Successive mutations in a nanobody against the mycobacterial protein Wag31

A single arginine stands out on the patch of Wag31 considered here, because it is the only basic residue in a site rich in aspartate and glutamate. The target is Wag31, the cell wall synthesis protein of Mycobacteriaceae, and the binder is a nanobody. Structures and outcomes alike are computed, not measured: each mutant is judged from a predicted model of the complex and the score of its interface. Whether any of these designs really binds is unknown.

Target sequence: MGRILTAEQVSDAAFAKPPRGKFGYNEDEVDAFLDLVETALRYPTGRTLTPEDVRNAAFSDPPRGERGYNRDEVDAFLNLLEEEIRRRVTGIPRNTQPARPWNR
Starting nanobody: QVQLQESGGGLVQAGGSLRLSCVASGRTVSILAMVWFRQAPGKERKFVAAIFRSITNYAESVKGRFTISRDNAKNTVHLQMNSLKPEDTAVYYCHSSDRKLRREYWGKGTQVTVSS

Predicted starting complex, target first:
């Protein structure tokens, strides 16, 4: 999938409730993180987030009485986001030849 | 509704420091993420720094000189600006958004002027 993630797609992202008997992620924390992502996409001057920032994002359990967001759905969306941020930072090869491996 | 108010701007000589604050008020919901932008006369607004929990990000032009932090108890975000340069002269705005309500919030701005 070569689609570019847009601020509108982040704003429109919706997550189901977790499966019965399970807690999801704290909704306010997920929403605030995605607000940060949306802002970075909408106002791209300078770097706001790195792929590592997305990978390291962690969310608490929901408050008492709330179910939260389905963890699998949030994680899937964050994986797509991490890939989009990496694509913007590392670039995509311009020719058909594979990139040389890193020498670390 | 959330209202954002910046403070702490002023006139400072190059090499000096200022500490900006952005206080969120209105709704009692804590603002978990906040972004600083700045706008010089005749220029577009530009990203400066952002914070969410332990995640902080900076524009390349301010890395190492500016530090963003949050005081959750006071619903306040700070921007510590060190080693200020004339190029940092701008109105500084704090910004937050709420994706569920589909709203953006901007403060009124605080002027920072760095003299050479």

Residues are numbered sequentially along each chain. The arginine is the target's R47, in a loop that runs from Y43 to L49. Helical residues supply the acids D28, E29, D31, D35 and E38, along with the less polar A32, F33 and L36. In the starting design, the nanobody's L32 and A33 (CDR1) pack against the target's A32, F52 (CDR2) meets F33, and R99 and K100 (CDR3) pair with acids. This design is the first reference, and each mutant is built on the reference of the moment.

The first mutant carries R99S, in CDR3. R99 forms a salt bridge with the target's D31, lies against L34 and D35, and hydrogen-bonds to the backbone of A13. The mutant is a poorer predicted binder, and the reference stands. S99 is not placed with confidence, so no new contacts can be read. Serine is shorter and uncharged, and probably cannot replace what arginine reaches.

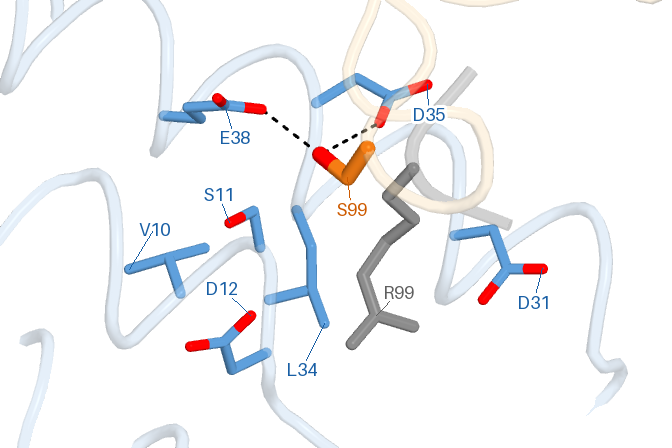
Close-up of R99S, with the old side chain in gray, the new one in orange and target residues including D31, L34 and D35 in blue. Dashes in these pictures mark polar contacts in a single prediction; the text goes by what most predictions agree on, which may be fewer bonds.

The next mutant combines I55L and Y58G, both in CDR2. I55 packs against the target's D53 and A57, whereas Y58 has no steady contact with the target. The pair is predicted to be helpful, and this mutant becomes the reference. L55 keeps D53 but not A57, and G58 still touches nothing steadily. In CDR3, S97 gains a hydrogen bond to the backbone of D35, while K100 loses its salt bridge with E27. These contacts do not clearly explain the gain, and neither mutation can be credited alone.

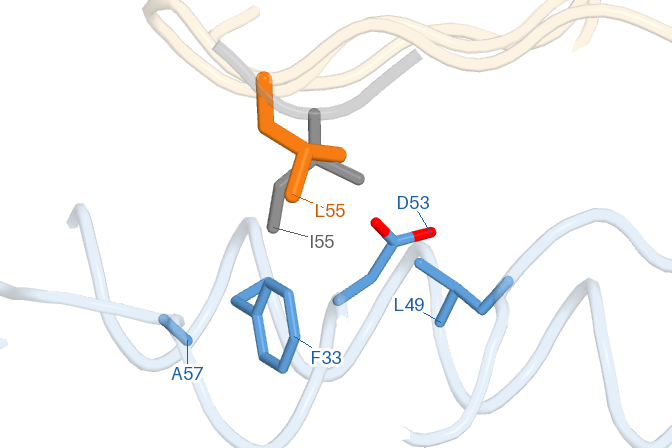
Close-up of I55L beside the target's F33, L49, D53 and A57.

A33N in CDR1 and R99I in CDR3 follow together. A33 rests on the target's A32, and R99 now hydrogen-bonds to the backbone of V10, S11 and A13 while keeping its salt bridge with D31. The mutant is computed to be strongly unfavorable, so the reference is unchanged. Neither new side chain has a reliable position. Isoleucine cannot form the salt bridge with D31, but how much of the loss this explains is unclear.

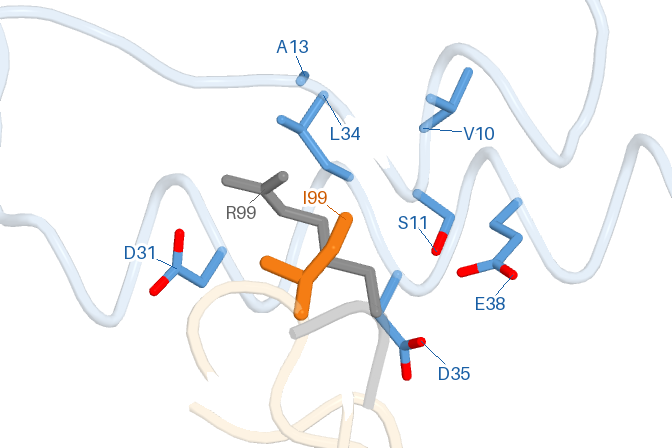
Close-up of R99I among target residues including S11, D31, L34 and D35.

The following mutant joins L55R in CDR2 to R99K in CDR3. L55 packs against D53, and R99 makes the contacts just described. By the score the mutant is inferior, and the reference is kept. R55 turns to N56, which it packs against and whose backbone it hydrogen-bonds. K99 keeps S11, A13 and L34 but loses D31. That lost contact may be part of the reason, although R55 is not excluded.

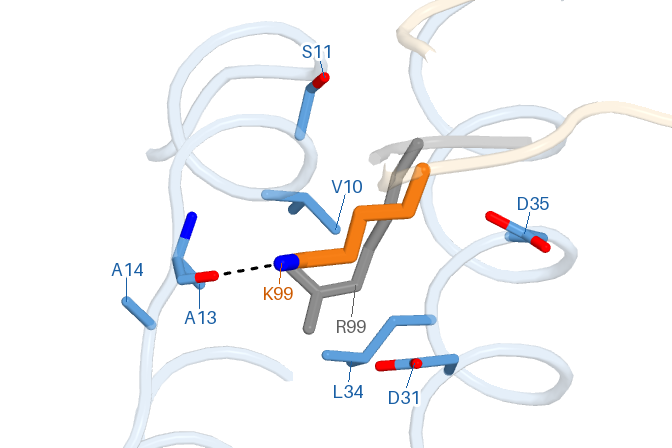
Close-up of R99K with target residues including S11, A13, D31 and L34.

Four mutations now come at once: V35F in CDR1, F52Y and N57I in CDR2, and S97R in CDR3. V35 lies against T39, and F52 against A32 and F33. N57 hydrogen-bonds to D53 and to the backbone of T48, and S97 to the backbone of D35. The mutant is a better predicted binder and becomes the reference, with the nanobody in a shifted pose. F35 now meets D35 and T39, Y52 adds a hydrogen bond to the backbone of E29, and R97 forms a salt bridge with E38. I57 packs broadly against L36, T39, A40, R47, T48 and L49. This wide nonpolar contact probably helps, but no single mutation is isolated.

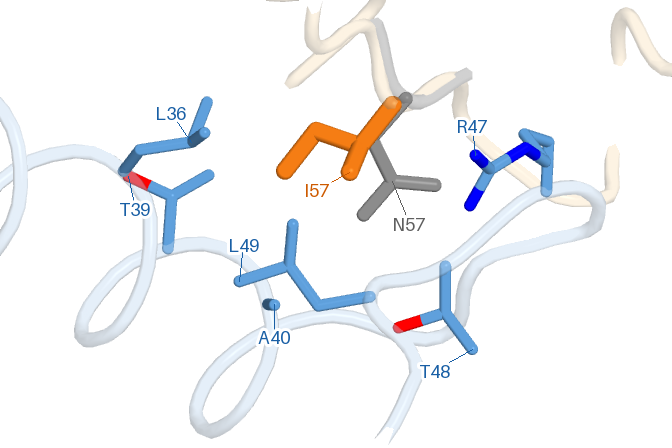
Close-up of N57I near the target's L36, T39, A40, R47, T48 and L49, with the old binder laid onto the new pose.

Another set of four is A33L in CDR1, R53Y and I57Y in CDR2, and R97H in CDR3. A33 only grazes A32, D35 and L36. R53 holds a salt bridge with E29 and a hydrogen bond to the backbone of A58, while I57 and R97 keep the contacts above. The set is predicted to be very harmful, and the reference remains. None of the four new side chains is confidently placed. Tyrosine at 53 lacks the positive charge that pairs with E29, a likely part of the cost.

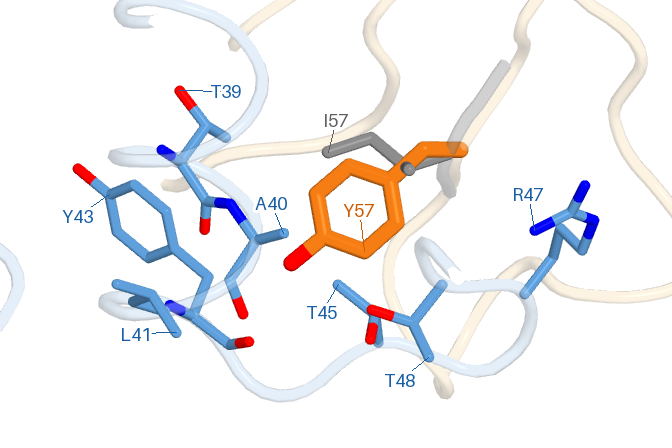
Close-up of I57Y near target residues including T39, A40, R47 and T48, with the variant laid onto the earlier design's pose.

A33T, in CDR1, is tested alone, replacing an alanine with only loose contacts to A32, D35 and L36. The mutant is superior by the score and becomes the reference. T33 hydrogen-bonds to the backbone of the target's A32 and packs against L36. With nothing else changed, the predicted gain belongs to this mutation, and the likely reason is a small side chain that can also hydrogen-bond.

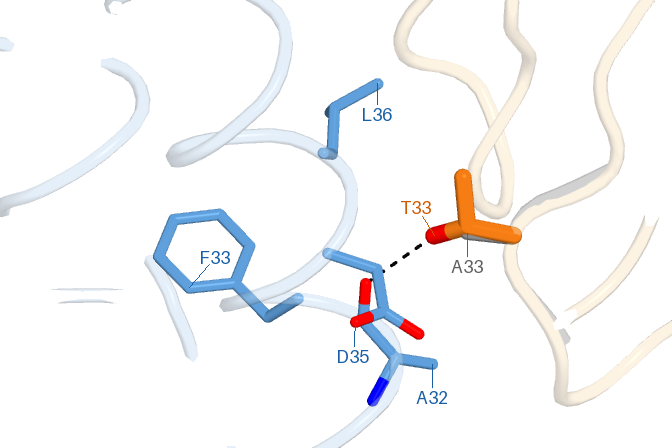
Close-up of A33T beside the target's A32, F33, D35 and L36.

I57D in CDR2 is then paired with R99M in CDR3. I57 has its broad nonpolar contact, and R99 now forms salt bridges with D31, D35 and E38. The mutant is a far poorer predicted binder, and the reference holds. D57 meets L36, A40, T45, T48 and L49 only loosely, and M99 keeps S11 and D35 without any salt bridge. A small charged aspartate is probably a poor substitute for isoleucine here, though M99 may share the blame.

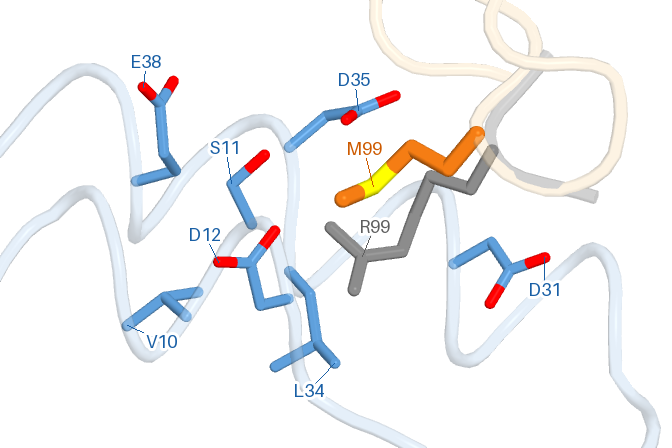
Close-up of R99M among target residues including S11, D31, D35 and E38.

Three CDR2 mutations come next: Y52V, L55R and G58E. Y52 packs against A32, F33 and L36 and hydrogen-bonds to the backbone of E29; L55 packs against L36, L49 and D53; and G58 shares backbone-to-backbone hydrogen bonds with G46 and R47. Together the changes are computed to be severely unfavorable, leaving the reference in place. V52 loses E29 and F33, R55 makes only weak contacts, and E58 gives up the backbone bonds. Valine has neither ring nor hydroxyl, which plausibly accounts for some of the loss.

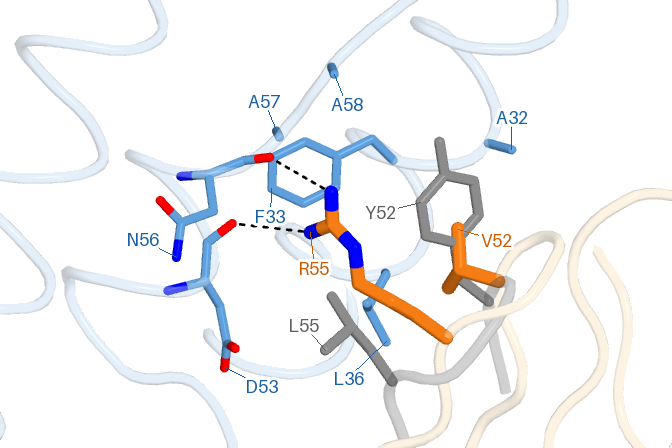
Close-up of Y52V and L55R near target residues including A32, F33, L36 and D53.

Y52V returns with T56I, also in CDR2. Y52 is as before, and T56 has only a faint contact with R47. Once more the mutant is far inferior by the score, and the reference does not change. V52 again loses E29 and F33, whereas I56 gains a backbone hydrogen bond to R47 and packs against it. The loss therefore more likely comes from V52, though the two are not separated.

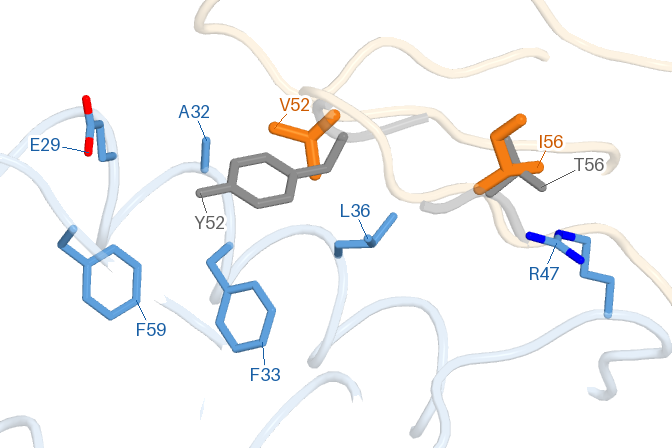
Close-up of Y52V and T56I near target residues including E29, A32, F33 and R47.

F35Y in CDR1 accompanies G58I in CDR2. F35 lies against D35 and T39, and G58 has its backbone bonds with G46 and R47. This mutant scores about level with the reference, which is retained. Y35 hydrogen-bonds to T39 and to the backbone of D35, while I58 loses the backbone bonds and only skims T45 and G46. The polar gain may offset the loss at 58.

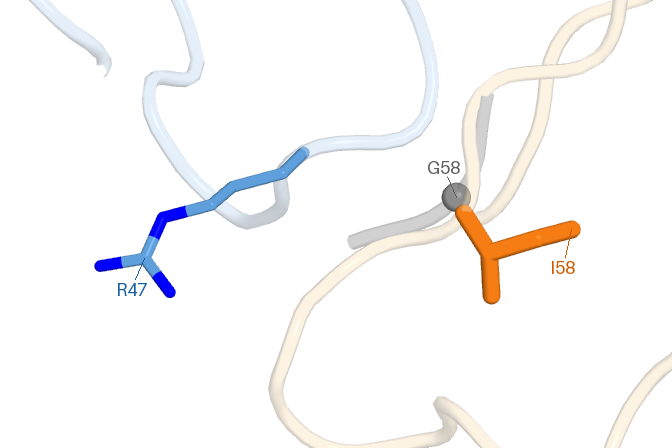
Close-up of G58I beside the target's R47.

The next mutant holds L32R and T33I in CDR1 with A50W and I57T in CDR2. L32 and A50 have slight contacts, with A32 and L36 respectively; T33 hydrogen-bonds to the backbone of A32, and I57 has its broad nonpolar contact. The combination is predicted to be very harmful, and the reference stays. No new side chain is placed reliably. Tryptophan is far bulkier than alanine and may not fit at 50, but the other three changes are equally open to suspicion.

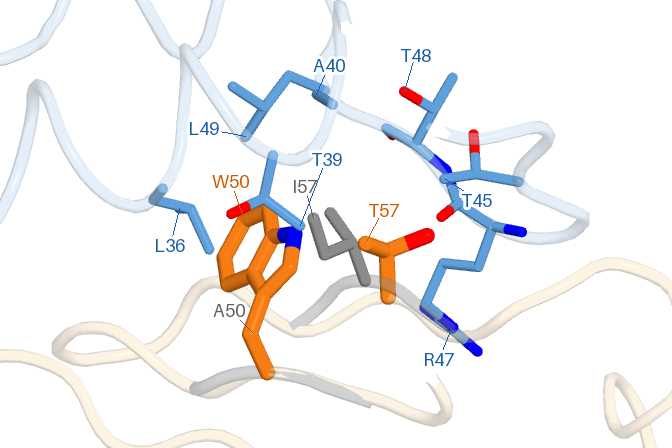
Close-up of I57T and A50W near target residues including L36, T39, R47 and L49, with the variant laid onto the earlier design's pose.

L32S in CDR1 is joined by Y52F, R53G and I57D in CDR2. L32 still has its slight contact with A32, Y52 its hydrogen bond to E29's backbone, R53 its salt bridge with E29, and I57 its nonpolar neighbors. The result is a far poorer predicted binder, and the reference persists. F52 keeps A32 and F33 without the hydrogen bond, G53 touches nothing steadily, and S32 changes little. D57 now forms a salt bridge with R47 and hydrogen bonds with T48 and L49, yet these do not rescue the design. The lost charge at 53 is a likely contributor.

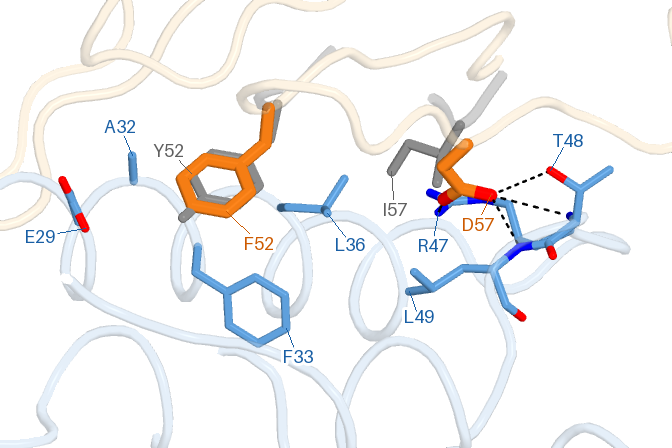
Close-up of I57D and Y52F near target residues including E29, F33, R47 and T48.

Three of those mutations, Y52F, R53G and I57D, reappear with G58Y, all in CDR2. The first three positions have the contacts just given, and G58 bonds through its backbone to G46 and R47. The mutant is inferior by the score, plainly rather than drastically, so the reference is kept. D57 again pairs with R47, G53 again has no steady contact, and Y58 moves its backbone bonding to T48. Losing the pairing of R53 with E29 remains a plausible reason.

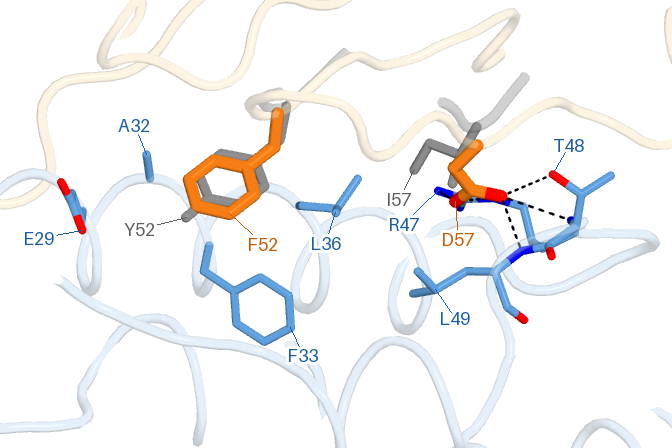
Close-up of I57D and Y52F, here alongside G58Y, near target residues including E29, F33, R47 and L49.

F35Y then comes with Y52H in CDR2 and R99F in CDR3. F35 lies against D35 and T39, Y52 has its ring contacts and E29 bond, and R99 its salt bridges with D31, D35 and E38. The mutant is computed to be highly unfavorable, and the reference survives. Y35 makes the same hydrogen bonds as before, H52 loses the one to E29, and F99 packs against V10, S11, D31, L34, D35 and W102. Ample contact at 99 evidently does not secure a good score; an uncharged ring cannot pair with the acids.

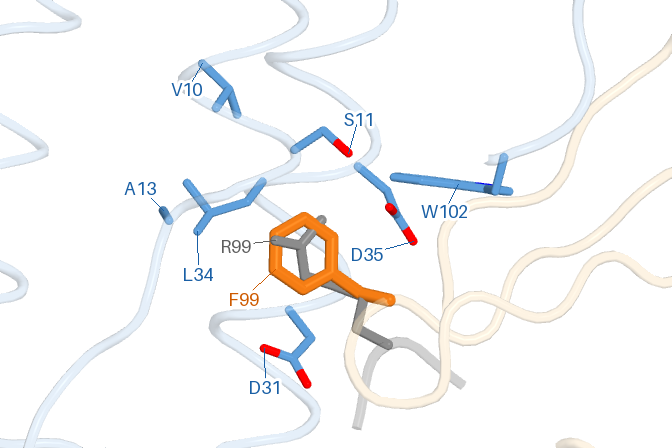
Close-up of R99F among target residues including V10, D31, L34 and W102.

T56W in CDR2 is combined with R99E and K100A in CDR3. T56 scarcely reaches R47, R99 has its three salt bridges, and K100 pairs with E27, D28 and D31. The mutant is a better predicted binder and becomes the reference. W56 packs against R47 and hydrogen-bonds to it through its backbone. E99 lies against D31 and D35, close to the like charge of D35, while A100 is nearly out of contact. The aromatic contact with R47 may help, but the contacts do not explain why losing two positive charges is tolerated.

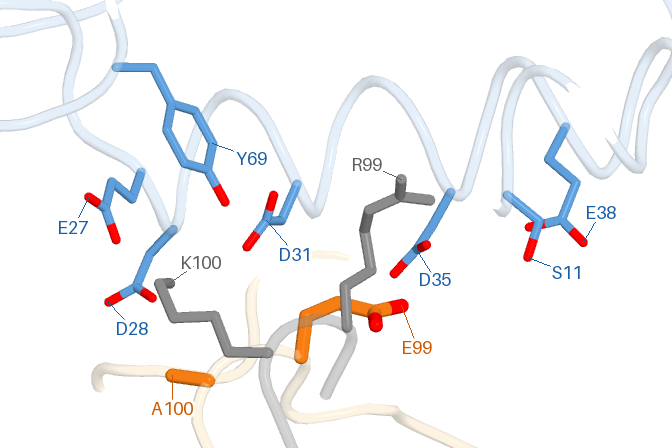
Close-up of R99E and K100A among target residues including E27, D28, D31 and D35.

L32T in CDR1 is tried with G58W in CDR2. L32 now packs against D28, E29 and A32, and G58 keeps its backbone bonds with G46 and R47. The pair is predicted to be harmful, and the reference is not replaced. T32 retains only a light contact with A32, whereas W58 keeps the backbone bonds and adds packing against G46 and R47. The smaller, more polar threonine is the likelier cause.

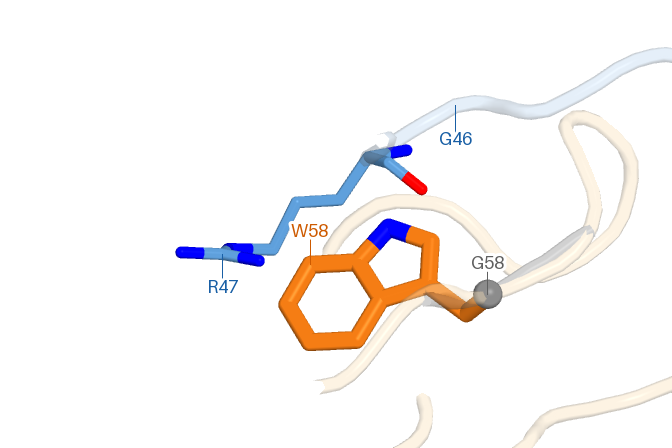
Close-up of G58W beside the target's G46 and R47.

The best design overall is therefore the mutant that brought in T56W, R99E and K100A, and it is predicted to be far better than the start.

Final nanobody: QVQLQESGGGLVQAGGSLRLSCVASGRTVSILTMFWFRQAPGKERKFVAAIYRSLWIGAESVKGRFTISRDNAKNTVHLQMNSLKPEDTAVYYCHSRDEALRREYWGKGTQVTVSS

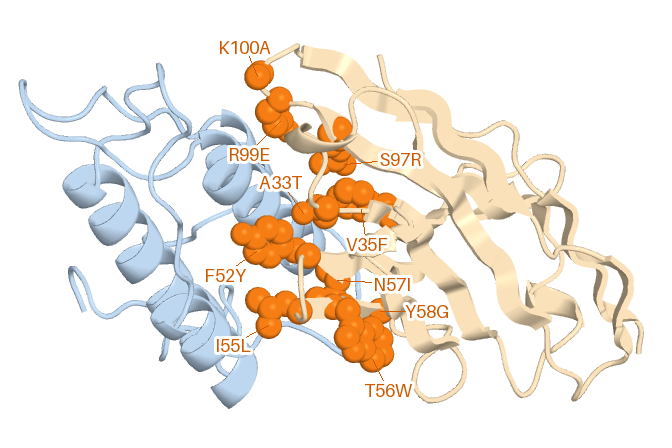
The whole final complex, with the target in pale blue, the binder in pale orange and the side chains that differ from the start as orange spheres.

For this target, the predictions favor a binder whose CDR1 and CDR2 carry most of the interface. At 33 they favor a small side chain that can hydrogen-bond to the backbone of A32; threonine there is the one gain isolated to a single mutation. Position 32 seems to want a nonpolar side chain, since arginine, serine and threonine all appear in losing mutants. At 52, tyrosine suits A32, F33 and L36 and reaches the backbone of E29, while valine, phenylalanine and histidine accompany losses. R53 is best left to pair with E29. Leucine at 55 and isoleucine at 57 supply nonpolar contact; arginine at 55 is to be avoided, as is aspartate at 57, even when it pairs with R47. Glycine at 58 allows backbone bonding to the loop, and no larger residue tried there improves on it. Tryptophan at 56 offers an aromatic face to R47, and arginine at 97 pairs with D35 and E38, though both arrived in company. Position 99 is the least settled: every uncharged replacement and lysine came with a loss, yet glutamate came with a gain, so no simple charge rule holds. Most of these lessons rest on combined mutations and would need single changes to confirm them.